# Mutations in a minibinder against a GYD domain-containing protein

A tryptophan, the only one in the target chain, sits in a loop of the binding site, near strands bearing phenylalanine, valine and leucine side chains. The target is a GYD domain-containing protein from Hyphomicrobiales, and the binder is an 87-residue minibinder that meets it mainly through its second and third helices. All structures and binding effects described here are computed predictions rather than measurements.

Target sequence: MSVYCVTFTIANKIIGNKTYDERRQRLIDNVREDGLGYWDRTTSFFLVESGLDTNSFAKRAFAVLGSEDVAVVFDPSDMSAASFGDVKDFDVLKSFLSPLTRYKAS

Starting binder sequence: NSSAGSLTEEEQEEELAKLMKLAEEKMKEYGNDLNWSSFLDVIEEVIKAFFKKFANVDDGKADFLQILLVLSMFAMFQKMQAKIAAQ

Folding the sequences together gives this model.
Amino acid sequence: MSVYCVTFTIANKIIGNKTYDERRQRLIDNVREDGLGYWDRTTSFFLVESGLDTNSFAKRAFAVLGSEDVAVVFDPSDMSAASFGDVKDFDVLKSFLSPLTRYKAS
Amino acid sequence: NSSAGSLTEEEQEEELAKLMKLAEEKMKEYGNDLNWSSFLDVIEEVIKAFFKKFANVDDGKADFLQILLVLSMFAMFQKMQAKIAAQ
């Protein structure tokens, strides 16, 4: 069981008839698990308890993101991570988070 | 240069360091009462302050800086929890 830190930038515009708030909520709903905790008291950062490993959790989170979105998911207990989209300073980020798997926006 | 709308790279480093210090001070105020719940309260306060200070920073850079801040806060929390457990 891991607690994942999810940071993200979701484009602040209507995409597929969904607002920013709807797209943020879709991300939270897609990664949270019934009976497990989550913490979402900020707008672009939340914590999610999950039984998935880091890359499996990341694939689930990233499945609902669009080509303009950027996200980083990490497990602070072991620093494993994954990124989505055009993450700035990726090489520097990788020096703090290892292993860090990069996922390209489709 | 502190111009309206953005912070210079040096100013970003200074403001981030101030937020890291604020987080450390807030956690230390709890003393032996520091736990997961109080840590989350500190995270909420510090992350909200982060977005106020970095509102005009490029979104990609702000995301990177937020990650550094969160990693620092978790490292501080883990270190303080280890001290409490050793008492």

Each mutant is made from, and compared with, the reference: the best design so far, initially the starting binder. Mutations are always in the binder.

1. Does changing isoleucine 67 to threonine make a better or a worse binder? A far better one, by prediction. This helix 3 position still packs against the target's Val72, Phe74 and Leu93, and now hydrogen-bonds to its Thr7. Threonine probably suits a spot where a hydroxyl borders nonpolar side chains. Binder Gly60 also gains a backbone hydrogen bond with target Lys88. The mutant becomes the reference.

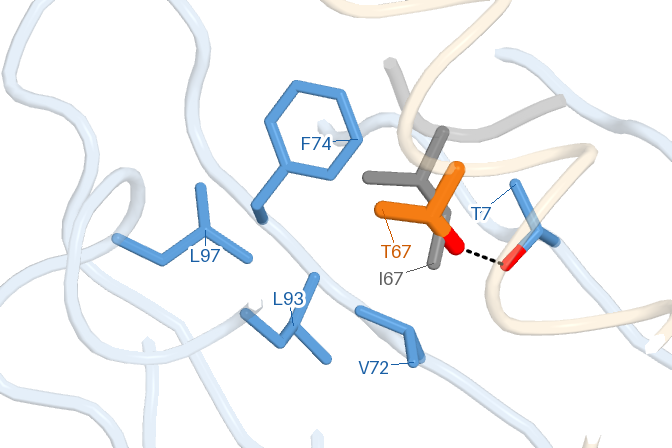
Isoleucine 67 to threonine, with the old side chain gray, the new one orange, and target Thr7, Val72, Phe74 and Leu93 blue. Each close-up shows one of several predicted models, with close polar atoms joined by dashes; only those that persist from model to model count as bonds in the text.

2. Does leucine 71 to isoleucine do anything to binding? Yes, it is predicted to weaken it greatly. Both side chains reach from helix 3 to the target's Phe74, Met79, Phe96 and Leu97, so local contacts do not explain the drop. Losses elsewhere, including the backbone bond between binder Gly60 and target Lys88, may contribute. Leucine stays.

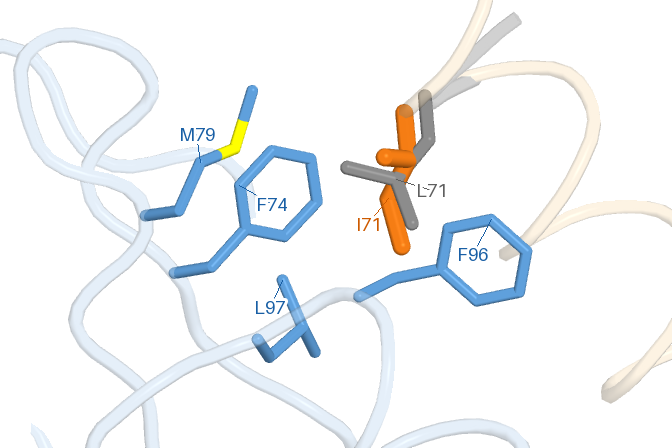
Leucine 71 to isoleucine, beside target Phe74, Met79, Phe96 and Leu97.

3. What happens to binding on changing phenylalanine 64 to tryptophan? Predicted binding decreases sharply. On helix 3, phenylalanine lies against the target's Lys88, Asp89, Val92 and Leu93. Tryptophan trades target Val92 for Val87 and hydrogen-bonds to Asp89, but the binder shifts, and helix 2 loses contacts with target Trp39, Thr42 and Thr43. The larger ring seems to fit only at the expense of the other helix, and it is not kept.

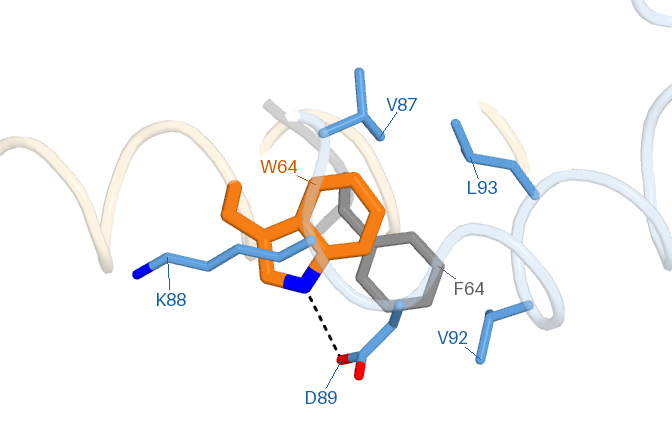
Phenylalanine 64 to tryptophan, with target Val87, Lys88, Asp89, Val92 and Leu93.

4. What is the expected outcome of isoleucine 43 to leucine? Binding is likely improved relative to the reference. This helix 2 residue rests on the target's Trp39 and Phe45 in either form, while binder Ile47 now reaches target Phe45 too. Moving the side chain's branch away from the backbone may let the helix settle better against these rings. Leu43 is carried forward.

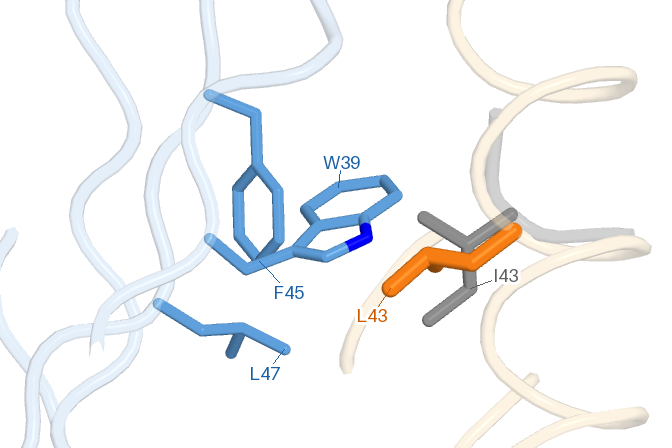
Isoleucine 43 to leucine, near target Trp39, Phe45 and Leu47.

5. Is a mutant combining phenylalanine 51 to glutamate with aspartate 63 to valine a tighter or a looser binder? Tighter, as modelled. On helix 2, Glu51 keeps the ring's contacts with target Thr43 and Ser44 and adds hydrogen bonds to both backbones and the serine side chain. On helix 3, Val63 gives up aspartate's hydrogen bonds to target Thr7, Phe8 and Val72, and nestles against Phe8, Thr9, Val70, Ala71 and Val72. Bonding to the loop and removing a charge from a largely nonpolar patch could both help, but their effects cannot be separated. Although binder Thr67 loses its bond to target Thr7, this mutant becomes the reference.

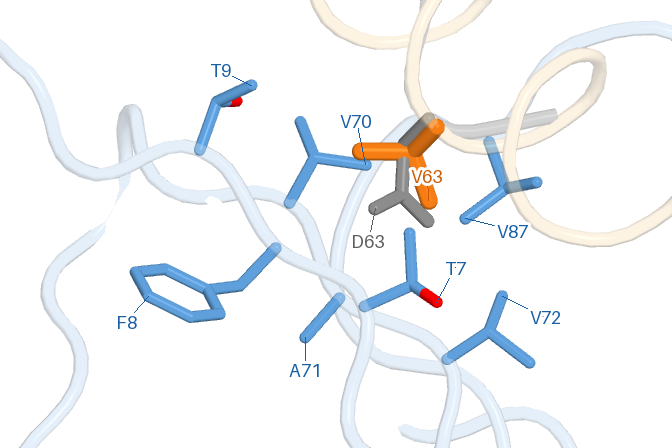
Aspartate 63 to valine, among target Thr7, Phe8, Thr9, Val70, Ala71 and Val72.

6. How does phenylalanine 64 to tyrosine affect binding strength? Computed strength is essentially unaffected. Tyrosine touches the same target residues, Lys88, Asp89, Val92 and Leu93, suggesting that there is room for a hydroxyl but little use for it. The reference stands.

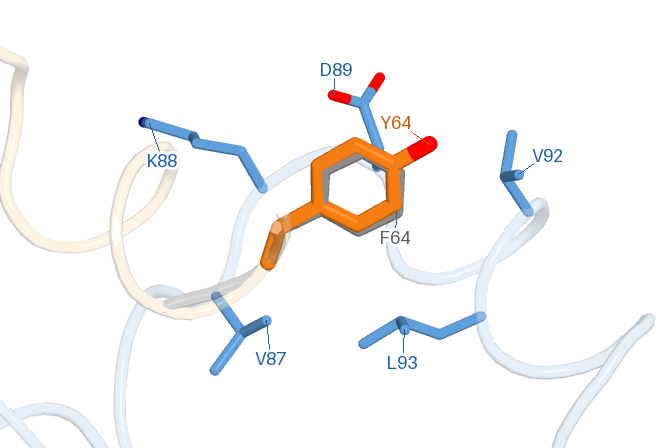
Phenylalanine 64 to tyrosine, with target Lys88, Asp89, Val92 and Leu93.

7. Does leucine 71 to isoleucine make the present reference a better or a worse binder? Neither; predicted binding stays comparable. Isoleucine keeps target Phe74 and Leu97 but loses Phe96. The same mutation was costly in mutant 2, so its effect appears to depend on the rest of the binder, since altered at positions 43, 51 and 63. Leucine is retained.

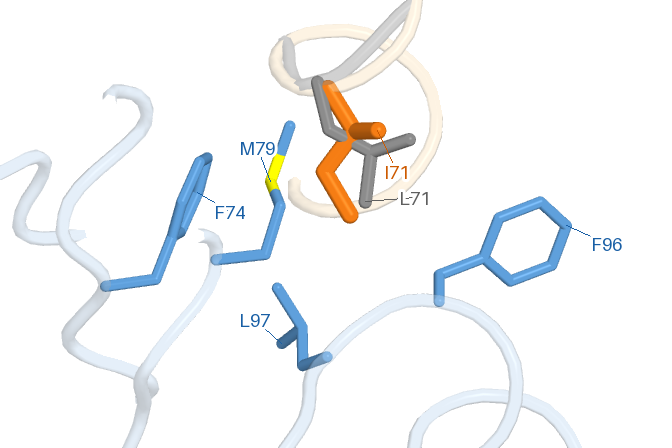
Leucine 71 to isoleucine, near target Phe74, Met79, Phe96 and Leu97.

8. Does leucine 43 to lysine change binding at all? Yes, it greatly weakens predicted binding. Leucine lay against the target's Trp39 and Phe45, whereas the mutant cannot be placed reliably on the target, leaving its contacts unknown. A plausible cause is the cost of burying a charge in this aromatic patch. The mutation is dropped.

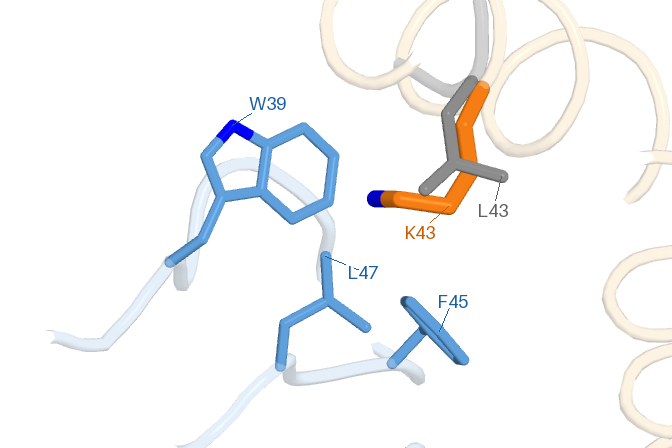
Leucine 43 to lysine, laid onto the earlier design's pose, with target Trp39, Phe45 and Leu47.

9. Suppose leucine 40 to lysine is introduced with phenylalanine 64 to leucine: what happens to binding? It is expected to stay put. On helix 2, Lys40 maintains contact with target Trp39 and adds Leu47, perhaps through its hydrocarbon stem. Binder Leu64 holds on to target Asp89 and Leu93 but no longer reaches Lys88 or Val92. A ring at position 64 thus seems dispensable, at least in this pairing. Neither mutation is kept.

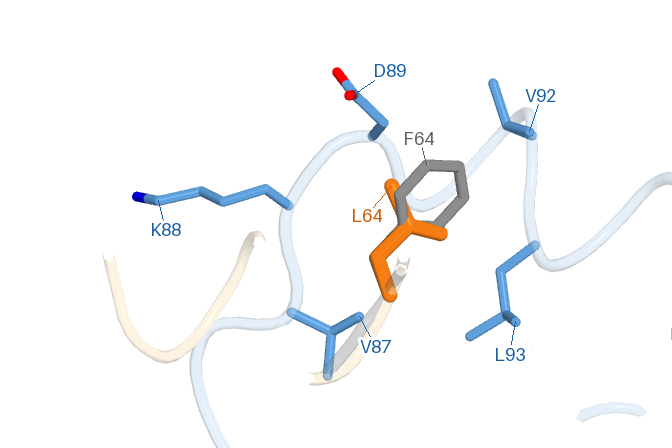
Phenylalanine 64 to leucine, beside target Lys88, Asp89, Val92 and Leu93.

10. What outcome is expected from aspartate 58 to glutamate together with phenylalanine 74 to leucine? Binding is likely comparable to the reference. In a binder loop, Asp58 only grazes target Lys88, and the longer glutamate approaches the like charge of target Asp86. On helix 3, Leu74 keeps target Pro76 and exchanges Cys5 and Leu47 for the target's own Phe74. The reference is unchanged.

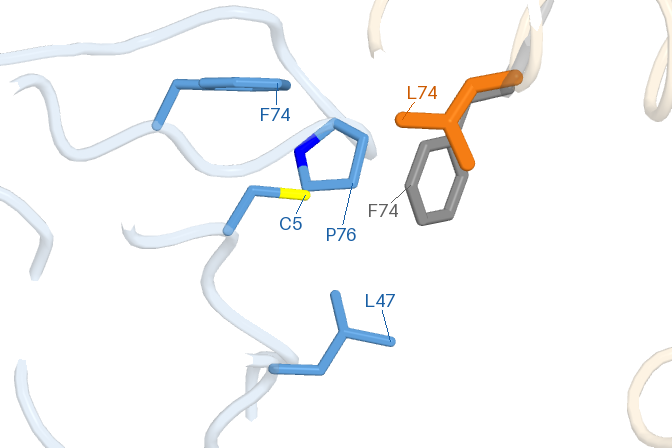
Binder phenylalanine 74 to leucine, with target Cys5, Leu47, Phe74 and Pro76.

11. Is the leucine 71 to alanine mutant tighter or looser than the reference? Neither; modelled affinity is about the same. Alanine still touches target Phe74 and Phe96 but loses Leu97, while binder Gln78 gains a hydrogen bond to the backbone of target Pro76. Bulk at position 71 apparently matters little in this background. Leucine remains.

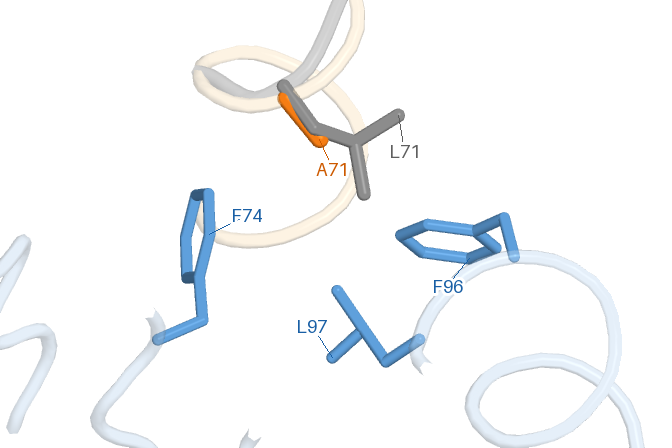
Leucine 71 to alanine, facing target Phe74, Phe96 and Leu97.

12. What impact does leucine 40 to glutamate have on binding strength? Little or none is predicted. Glutamate leans on target Trp39 as leucine does. With lysine also accepted in mutant 9, this position probably lies at the rim, where a charged tip can reach water. The mutation is not carried forward.

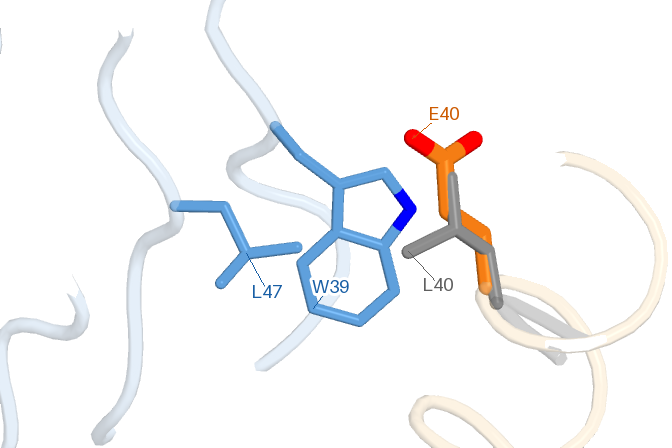
Leucine 40 to glutamate, near target Trp39 and Leu47.

13. Does glutamine 66 to leucine give a better or a worse binder? Neither, according to the prediction. On helix 3, glutamine touches target Thr7 and hydrogen-bonds to the side chain and backbone of Ser44. Leucine touches both without those bonds. Hydrogen bonds gained from binder Thr67 to target Thr7 and from binder Gln78 to target Pro76 may compensate. Glutamine stays.

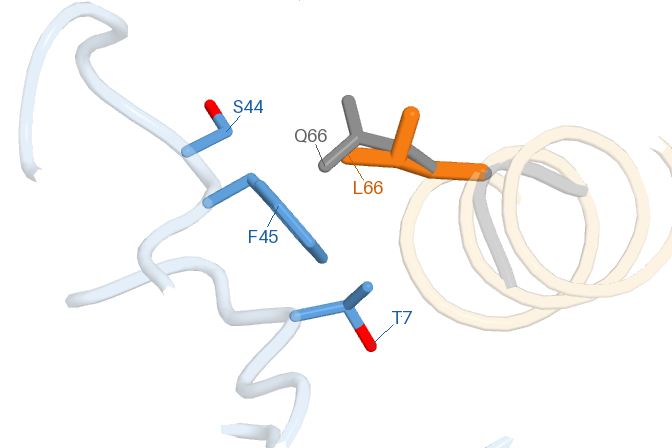
Glutamine 66 to leucine, with target Thr7, Ser44 and Phe45.

14. Does leucine 43 to tryptophan, combined with glutamine 78 to tyrosine, do anything to binding? Yes, computed binding is much weaker. Trp43 still meets target Trp39 and Phe45, but binder Ile47 loses its contact with the latter. Position 78, on helix 3, only brushes target Pro76 in either form. Crowding at position 43 is the likelier cause, though the pair does not isolate it. Both mutations are dropped.

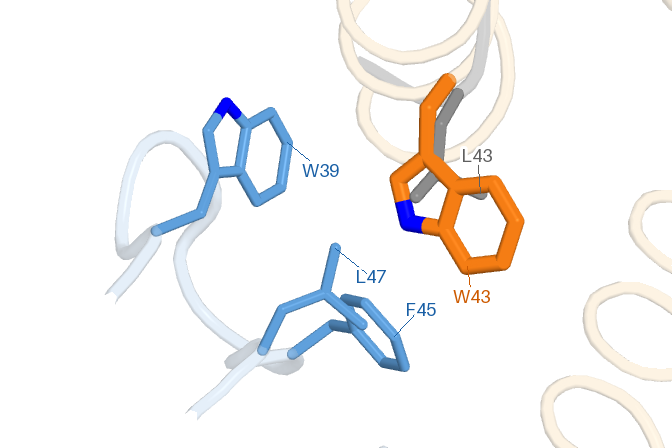
Leucine 43 to tryptophan, beside target Trp39, Phe45 and Leu47.

15. What happens to binding with glycine 60 to arginine plus leucine 71 to phenylalanine? It holds roughly steady in the model. Early in helix 3, Arg60 preserves the backbone hydrogen bond with target Lys88 and packs against Asp86 and Lys88, where attraction to the acid may be offset by repulsion from the lysine. Binder Phe71 keeps target Phe96 and swaps Phe74 and Leu97 for Met79. The reference stands.

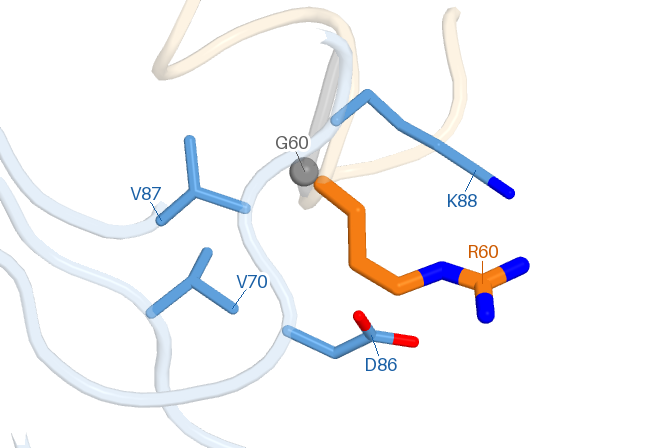
Glycine 60 to arginine, with target Val70, Asp86, Val87 and Lys88.

16. What is expected of tryptophan 36 to tyrosine with glutamate 44 to leucine, both on helix 2? Binding is likely similar to the reference. Trp36 rests on target Leu47, whereas tyrosine only skims Val3 and Leu47. Binder Leu44 stays against target Trp39 and Arg41 but forfeits the salt bridge to the arginine, which suggests that the bridge is not essential. Neither mutation is adopted.

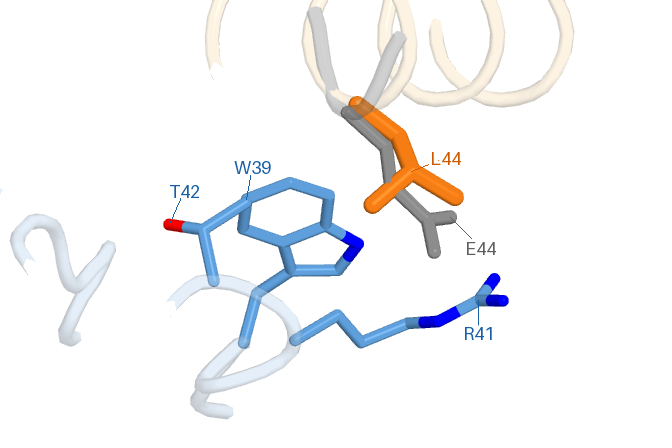
Glutamate 44 to leucine, near target Trp39, Arg41 and Thr42.

17. Is the mutant with glutamate 44 to aspartate and aspartate 58 to glutamate tighter or looser? Neither; predicted affinity roughly matches the reference. The shorter Asp44 retains the contact with target Trp39 and the salt bridge with Arg41, though it no longer packs against the arginine. Binder Glu58 again leaves a glancing contact with target Lys88 to sit near the negatively charged Asp86. The reference is kept.

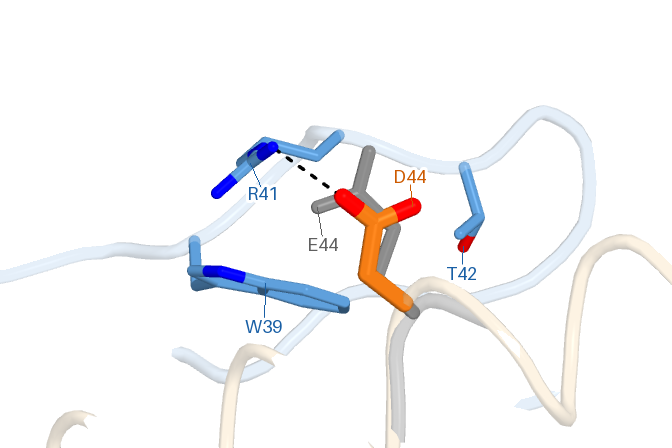
Glutamate 44 to aspartate, near target Trp39, Arg41 and Thr42.

The best design overall is mutant 5, which is predicted to bind far better than the start and has a confidently modelled interface. It carries isoleucine 43 to leucine, phenylalanine 51 to glutamate, aspartate 63 to valine and isoleucine 67 to threonine.

Final binder sequence: NSSAGSLTEEEQEEELAKLMKLAEEKMKEYGNDLNWSSFLDVLEEVIKAFEKKFANVDDGKAVFLQTLLVLSMFAMFQKMQAKIAAQ

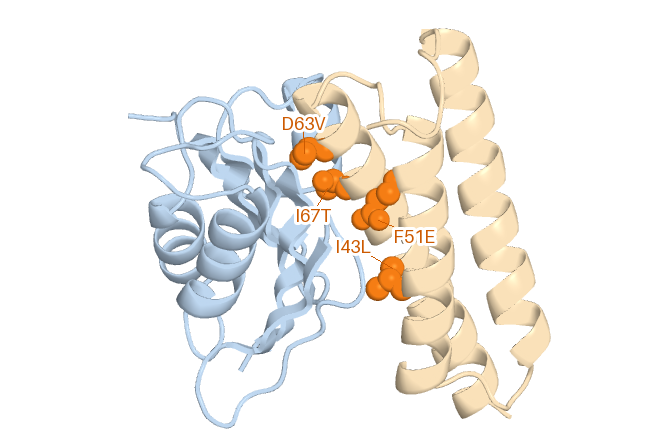
The whole final complex, with the target pale blue, the binder pale orange, and side chains that differ from the start as orange spheres.

On binder helix 2, the predictions favor a medium-sized nonpolar side chain at position 43, with leucine the best of those tried against target Trp39 and Phe45, supported by binder Ile47. On helix 3 they favor threonine over isoleucine at position 67, beside target Phe74 and Leu93, although its hydrogen bond to Thr7 comes and goes. As a pair, they favor glutamate at 51, bonding to the target's Thr43 and Ser44, and valine at 63, packing against its strands. Binder position 64 is well served by phenylalanine or tyrosine against target Val92 and Leu93.

Binder positions 36, 40, 44, 58, 60, 66 and 74 accept the substitutions tried, many only in pairs, without predicted gain, and position 71 is permissive in the final background though not in an earlier one. The predictions argue against lysine at 43, tryptophan at 64 and probably tryptophan at 43. They favor nonpolar side chains sized so that both helices stay seated, with charged groups left to the target's loops and the rim of the site.